Biochemist: One methionine on this target catches my eye: a long, flexible, greasy side chain that the binder's first helix leans against. The target is an NTP-binding protein from Gammaproteobacteria, and the binder is a 78-residue minibinder. Here are the two chains we start from.
Target sequence: MSASSLERGLASLAADESGVLRFSGKVIGPEVVQLRADGEKALARCQERRCEIDLAGVENANSMLLSLLLCWQRFAAEKGVDLRFSGANERLVALATMSRVSGHLPGLASL
Starting binder: DDEEEFEELLDVASDAIEEFKNMPKDDPEIVSDFIKILRSIKKRLKKLKKSLGSSSKKKKKKIKKAIDKIDNLIDELQ
The methionine is the target's Met98. What surrounds it?

Structural biologist: In the starting model, the binder's Glu8, Leu9 and Ile41 all rest against Met98. Further along, the binder's second helix runs past the target's Val32, Ser67 and Cys71, and two target arginines, Arg36 and Arg74, draw the binder's acids. Bear in mind that nobody has made or tested any of these binders: the structures and the binding effects alike are computed.

Biochemist: Start in helix 2 of the binder. What would you expect if Ile30Leu were applied and the mutant then set against the target?

Structural biologist: Expect stronger binding, probably, so this mutant becomes the incumbent. Ile30 touches the target's Val32, Met64, Ser67 and Cys71. Leu30 gives up Met64 but reaches Val33, Arg36 and Leu68, and its backbone keeps a hydrogen bond to Ser67. The two side chains are equally greasy, so the difference is plausibly one of shape.

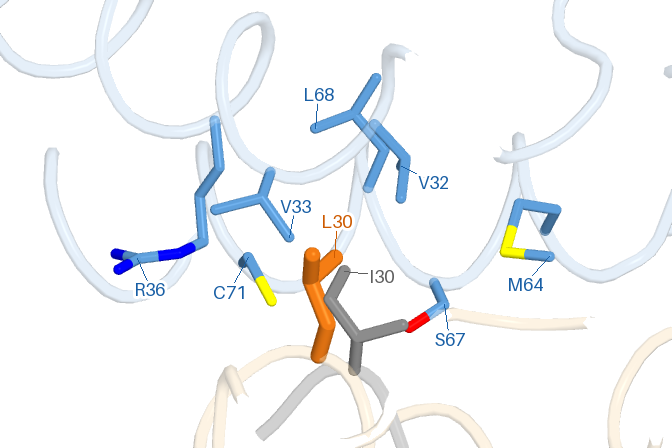
Close-up of Ile30Leu, with the old side chain gray, the new one orange and the target's Val32, Val33, Arg36, Met64, Ser67, Leu68 and Cys71 blue. In every panel, a dashed line is a polar contact in that particular model; the description keeps to bonds found in a majority of the models.

Biochemist: Now a double mutant: Glu19Gln in helix 1 with Phe34Tyr in helix 2. What is the net effect on binding?

Structural biologist: No net effect is predicted, and the incumbent stays. Glu19 packs on the target's Asn62 and Ser63 and hydrogen-bonds to the backbone of Ser63 and Met64; Gln19 keeps only Asn62. Phe34 sits on Ser63, Met64 and Ser67, while Tyr34 has only faint contact with the two serines. The binder's Asp15 picks up hydrogen bonds to Ser63, which may offset some of the loss.

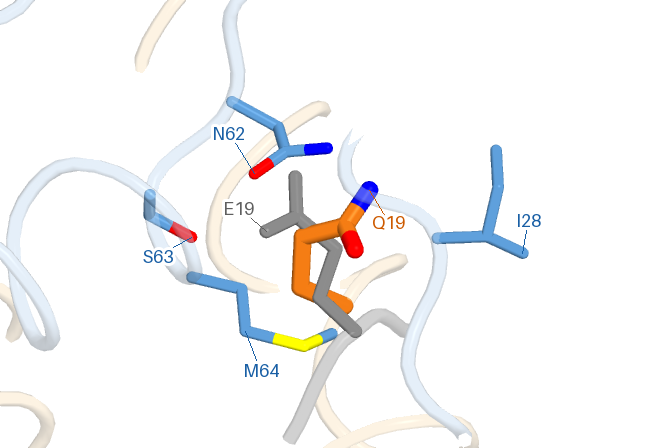
Close-up of Glu19Gln beside the target's Ile28, Asn62, Ser63 and Met64.

Biochemist: Next, Pro24Ile in the loop between the helices, together with Ser40His in helix 2. Would that mutant be a stronger or a weaker candidate?

Structural biologist: Much weaker, the model suggests, so the incumbent is kept. Pro24 lies against the target's Gly29, Val32 and Val33; Ile24 touches Pro30 and Val33 instead. Ser40 hydrogen-bonds to the backbone of Ser99, and His40 merely packs there. The whole binder also shifts in its predicted pose, and the pair leaves the blame undivided.

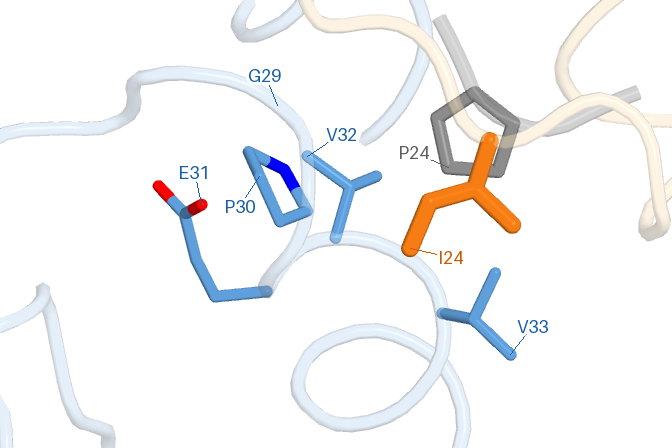
Close-up of Pro24Ile beside the target's Gly29, Pro30, Glu31, Val32 and Val33.

Biochemist: Take Glu5Leu in helix 1 with Glu29Pro at the start of helix 2. What would you expect of this mutant?

Structural biologist: Expect stronger binding, probably; it is the new incumbent. Glu5 has no lasting contact with the target, whereas Leu5 rests on Met98. Glu29 packs on Arg36 and pairs with the charge of Arg74; Pro29 keeps the first contact and loses the second. A greasy residue beside Met98 may well help, but the two changes come together and can't be ranked against each other here.

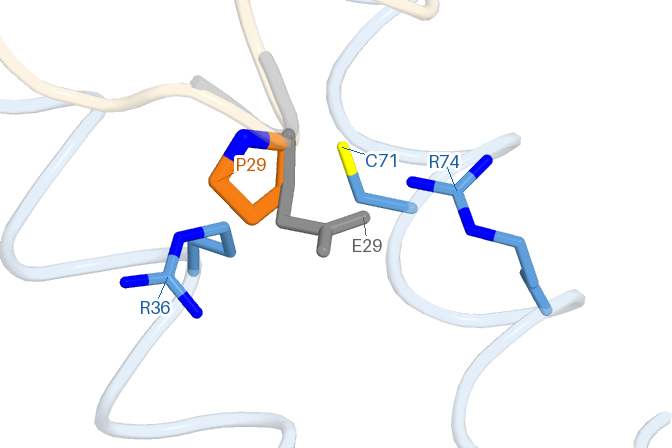
Close-up of Glu29Pro beside the target's Arg36, Cys71 and Arg74.

Biochemist: Back to the loop, with one change alone: Pro24Tyr. What is the net effect when the incumbent is altered this way?

Structural biologist: A large net loss in predicted binding, so the incumbent stands. Pro24 covers both Val32 and Val33 of the target, and Tyr24 holds only Val33. Tyrosine is much bulkier than proline, and that bulk probably fits poorly here.

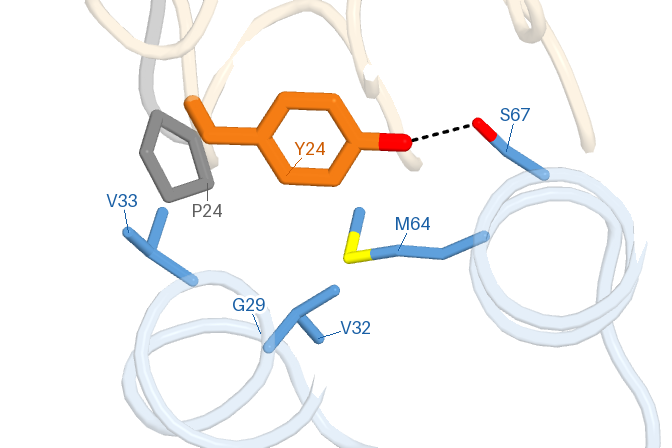
Close-up of Pro24Tyr beside the target's Gly29, Val32, Val33, Met64 and Ser67.

Biochemist: Leu9Lys, in helix 1. Is that mutant a stronger or a weaker candidate?

Structural biologist: Far weaker, by the prediction, and the incumbent remains. Both Leu9 and Lys9 lie against Met98, so the contact survives but its character changes: a charged group now sits by a greasy one, a likely cost. Phe34 of the binder also loses Met64 and Ser67. A new salt bridge from the binder's Asp15 to the target's Arg91 doesn't make up for it.

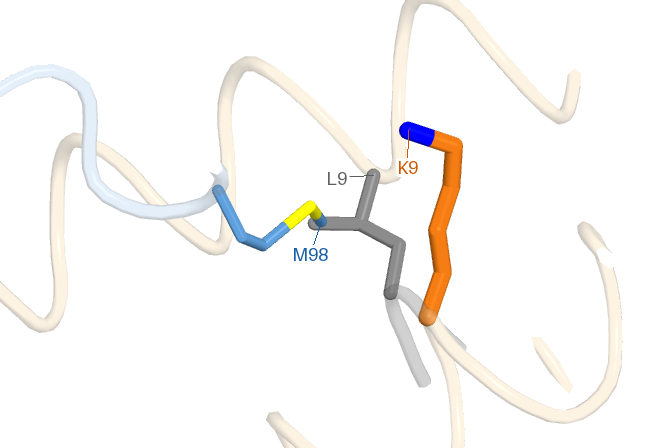
Close-up of Leu9Lys beside the target's Met98.

Biochemist: Consider Glu19Thr in helix 1 with Asp27Ile in the loop. What would you expect?

Structural biologist: Expect weaker binding, likely; the incumbent is unchanged. Thr19 loses Asn62, Ser63 and both backbone hydrogen bonds, touching Met64 instead. Ile27 still packs on Val33 and Arg36, as Asp27 does, but it can't form the salt bridge with Arg36. Losing that charge pairing is a plausible part of the cost, though the double mutant doesn't show how much belongs to each change.

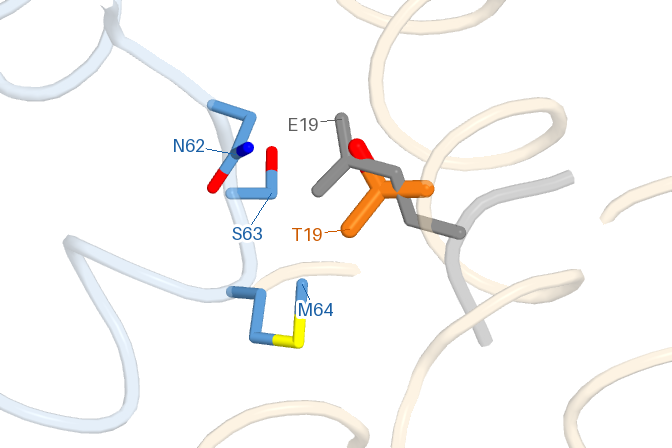
Close-up of Glu19Thr beside the target's Asn62, Ser63 and Met64.

Biochemist: Position 9 again, this time keeping it greasy: Leu9Phe. What is the net effect?

Structural biologist: A large net loss is predicted, and the incumbent holds. Phe9 still packs on Met98, yet the binder's Leu5 and Arg44 both lose their contact with that same methionine. The larger ring probably crowds out its neighbors.

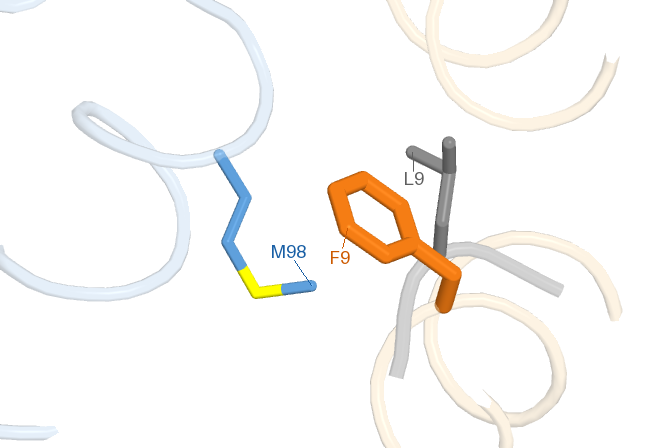
Close-up of Leu9Phe beside the target's Met98.

Biochemist: In helix 2, Lys36Gln. Does that give a stronger or a weaker candidate?

Structural biologist: Neither; it is modelled as equivalent, so the incumbent stays. Lys36 sits near the target's Arg74, positive beside positive. Gln36 removes that mismatch but makes only slight contact with Arg74 and His104. Relief from the like charge seems to be worth little without new packing to go with it.

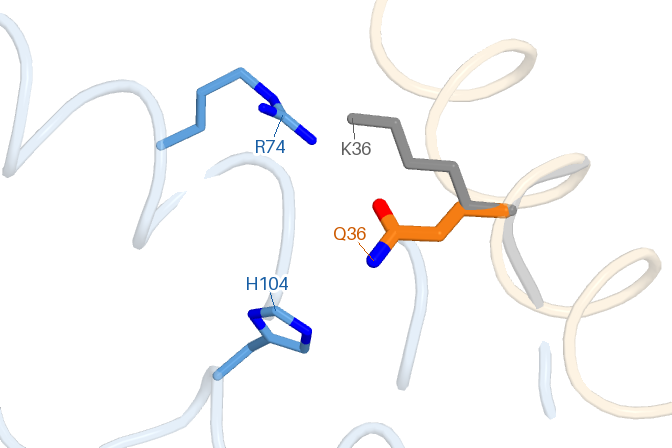
Close-up of Lys36Gln beside the target's Arg74 and His104.

Biochemist: Then the same position with an aromatic ring, Lys36Phe, alongside Leu10Met in helix 1. What would you expect?

Structural biologist: Expect stronger binding, probably, and a new incumbent. Phe36 packs on the target's Val101 and His104, which Lys36 doesn't do. Position 10 has no lasting contact with the target as either leucine or methionine. The contacts therefore point toward the ring, but no mutant separates the two changes.

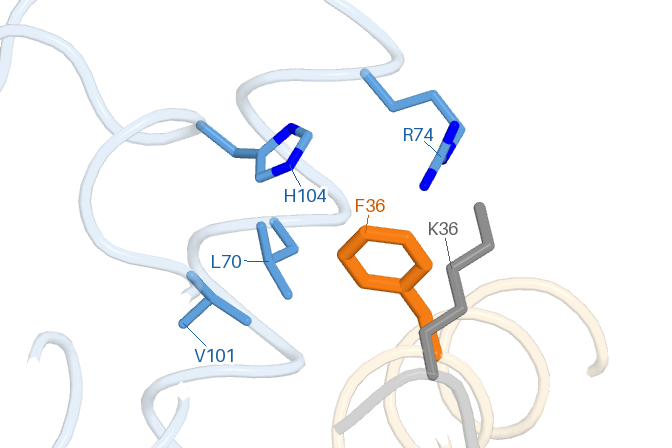
Close-up of Lys36Phe beside the target's Leu70, Arg74, Val101 and His104.

Biochemist: Glu19Gln returns, now paired with Asp33Ser in helix 2. What is the net effect on binding?

Structural biologist: No net effect, according to the prediction; the incumbent is retained. Asp33 forms a salt bridge with Arg74 and a hydrogen bond to the backbone of Cys71. Ser33 keeps a hydrogen bond to Arg74 but loses the charge pairing and the link to Cys71. Gln19 again holds only Asn62, with Asp15 bonding to Ser63. On contacts alone I would expect some loss, so they don't fully explain the tie.

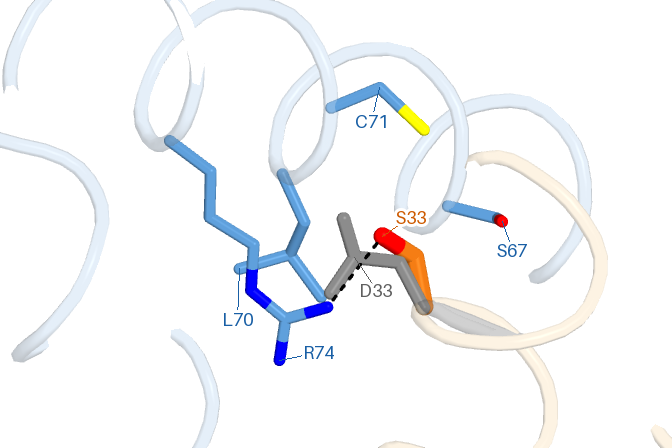
Close-up of Asp33Ser beside the target's Ser67, Leu70, Cys71 and Arg74.

Biochemist: Two isoleucines of helix 2 change together: Ile37Thr and Ile41Tyr. Stronger or weaker?

Structural biologist: Weaker, it seems from the model, and the incumbent stays. Ile37 packs on the target's Leu66, Ser67 and Leu70, while Thr37 makes only glancing contacts. Tyr41 keeps Ser99 and adds a hydrogen bond to Ser63. Threonine is smaller and more polar than isoleucine, which may account for the thinner packing, but the loss belongs to the pair.

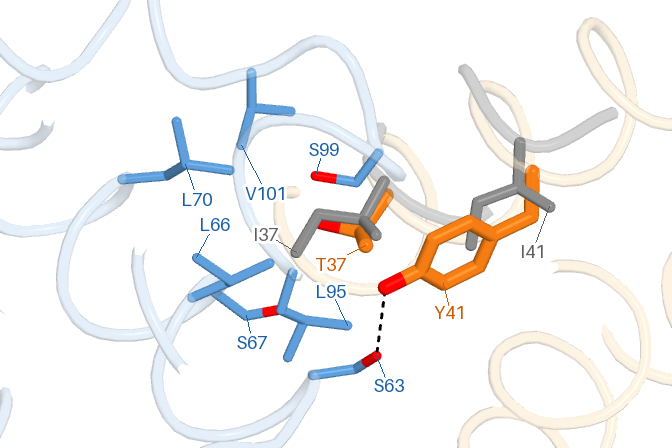
Close-up of Ile37Thr and Ile41Tyr beside the target's Ser63, Leu66, Ser67, Leu70, Leu95, Ser99 and Val101.

Biochemist: Position 37 alone, then: Ile37Pro. What would you expect?

Structural biologist: Expect much weaker binding, likely; the incumbent is kept. Pro37 holds on to Leu70 and touches Val101, but gives up Leu66 and Ser67. Proline also tends to disrupt a helix when placed in its middle, so the damage may reach beyond this one side chain.

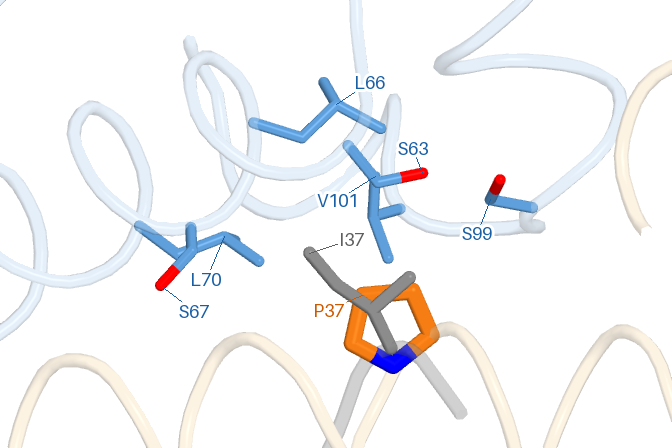
Close-up of Ile37Pro beside the target's Ser63, Leu66, Ser67, Leu70, Ser99 and Val101.

Biochemist: And Glu19Gln with nothing else changed? What is the net effect?

Structural biologist: No net effect is predicted, and the incumbent stays. Gln19 loses Ser63 and the backbone hydrogen bonds, keeping Asn62. Once more Asp15 steps in with hydrogen bonds to Ser63, a likely reason the change costs so little.

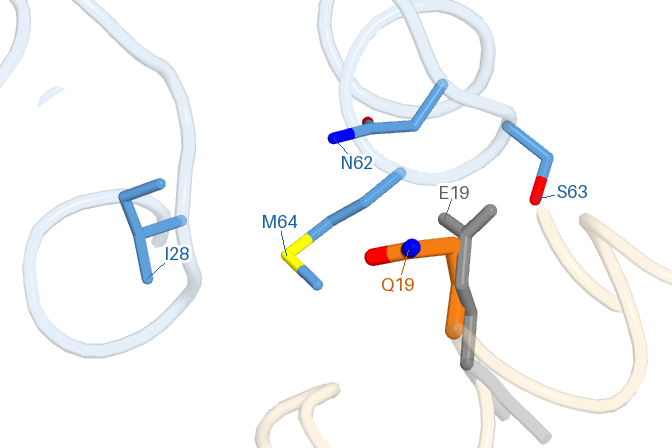
Close-up of Glu19Gln, made alone, beside the target's Ile28, Asn62, Ser63 and Met64.

Biochemist: Leu30Glu puts an acid in helix 2, with the target's Arg36 nearby. Is this mutant stronger or weaker?

Structural biologist: Far weaker, as modelled, so the incumbent remains. Leu30 packs on Val32, Val33, Arg36, Ser67, Leu68 and Cys71. For Glu30 the model settles on no reliable arrangement, so its contacts can't be read. The likeliest reason is a charge placed among mostly greasy neighbors, which one arginine doesn't redeem.

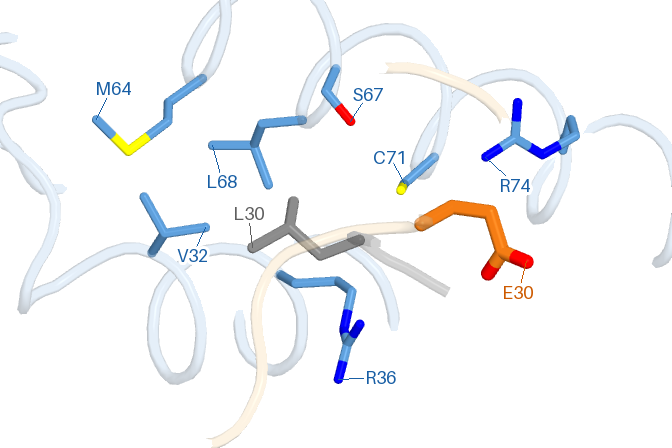
Close-up of Leu30Glu beside the target's Val32, Arg36, Met64, Ser67, Leu68, Cys71 and Arg74.

Biochemist: Pro29Ile, next door. What would you expect?

Structural biologist: Expect much weaker binding, likely, with the incumbent unchanged. Ile29 packs on Arg36 just as Pro29 does, so the direct contact explains nothing. Around it, though, Met23 loses Met64, and Asp27 no longer packs on Val33 and Arg36. Proline's stiffness may help hold the loop in place.

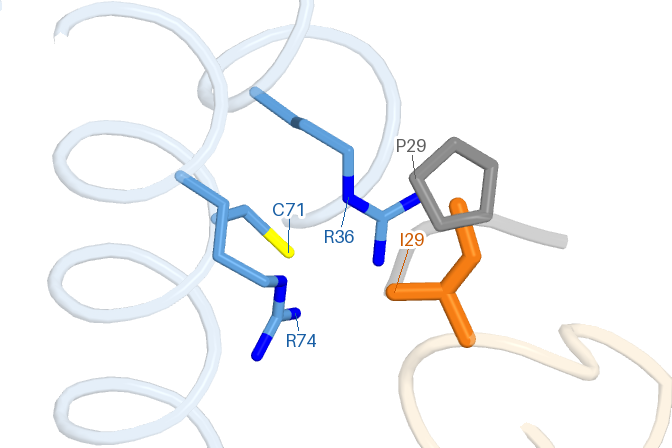
Close-up of Pro29Ile beside the target's Arg36, Cys71 and Arg74.

Biochemist: Val12Phe in helix 1 with Arg44Tyr in helix 2: what is the net effect of that double mutant?

Structural biologist: A large net loss in predicted binding; the incumbent stands. Phe12 touches Leu95 and Met98, the same residues as Val12. Tyr44 keeps Met98 but loses Arg100 and the hydrogen bond that Arg44 makes to the backbone of Met98. Leu5 also comes away from Met98. Extra bulk near that methionine may be to blame, but the changes aren't separated.

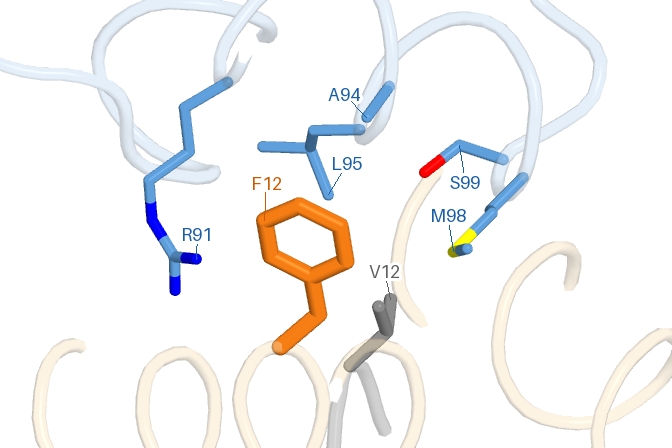
Close-up of Val12Phe beside the target's Arg91, Ala94, Leu95, Met98 and Ser99.

Biochemist: So which design is the best overall?

Structural biologist: The one carrying Glu5Leu, Leu10Met, Glu29Pro, Ile30Leu and Lys36Phe. It is predicted to bind far better than the starting design.
Best design: DDEELFEELMDVASDAIEEFKNMPKDDPPLVSDFIFILRSIKKRLKKLKKSLGSSSKKKKKKIKKAIDKIDNLIDELQ

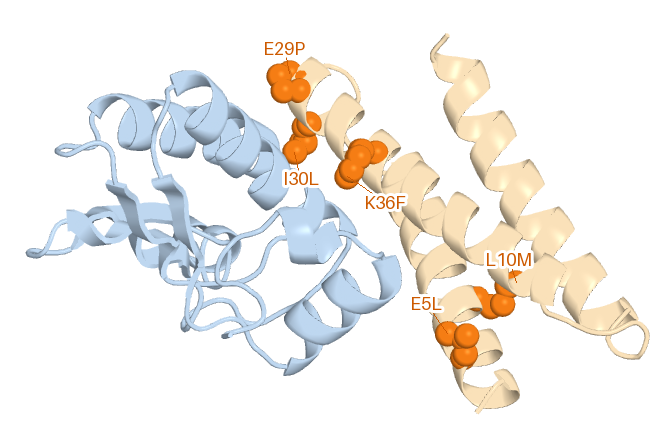
The whole complex of the final design, target pale blue and binder pale orange, with the side chains that differ from the start as orange spheres.

Biochemist: What does this target want from a binder, then?

Structural biologist: The predictions favor a greasy core in helix 2. Position 30 wants leucine, which does better than isoleucine and far better than glutamate. Position 37 favors isoleucine; proline fails there, and threonine sits in a losing pair. At 36, phenylalanine looks useful against Val101 and His104, though it arrives with Leu10Met, while glutamine gains nothing over lysine.

Biochemist: And around Met98?

Structural biologist: A greasy side chain of moderate size. Leucine at 9 beats both lysine and phenylalanine. Leucine at 5 and valine at 12 look suitable, but each was tried only alongside another change. In the loop region, keep proline at 24, where tyrosine fails alone and isoleucine fails in a pair, and at 29, where isoleucine is much worse.

Biochemist: What about the polar contacts?

Structural biologist: They look less uniform. Glutamate at 19 can become glutamine at no predicted cost. Aspartate at 33 suits Arg74, yet serine is tolerated in a pair. Aspartate at 27 suits Arg36, and serine at 40 and arginine at 44 reach the target's backbone; replacing any of these three coincides with a loss, always in company. Above all, avoid charge in the greasy core, bulk against Met98, and proline in the middle of helix 2.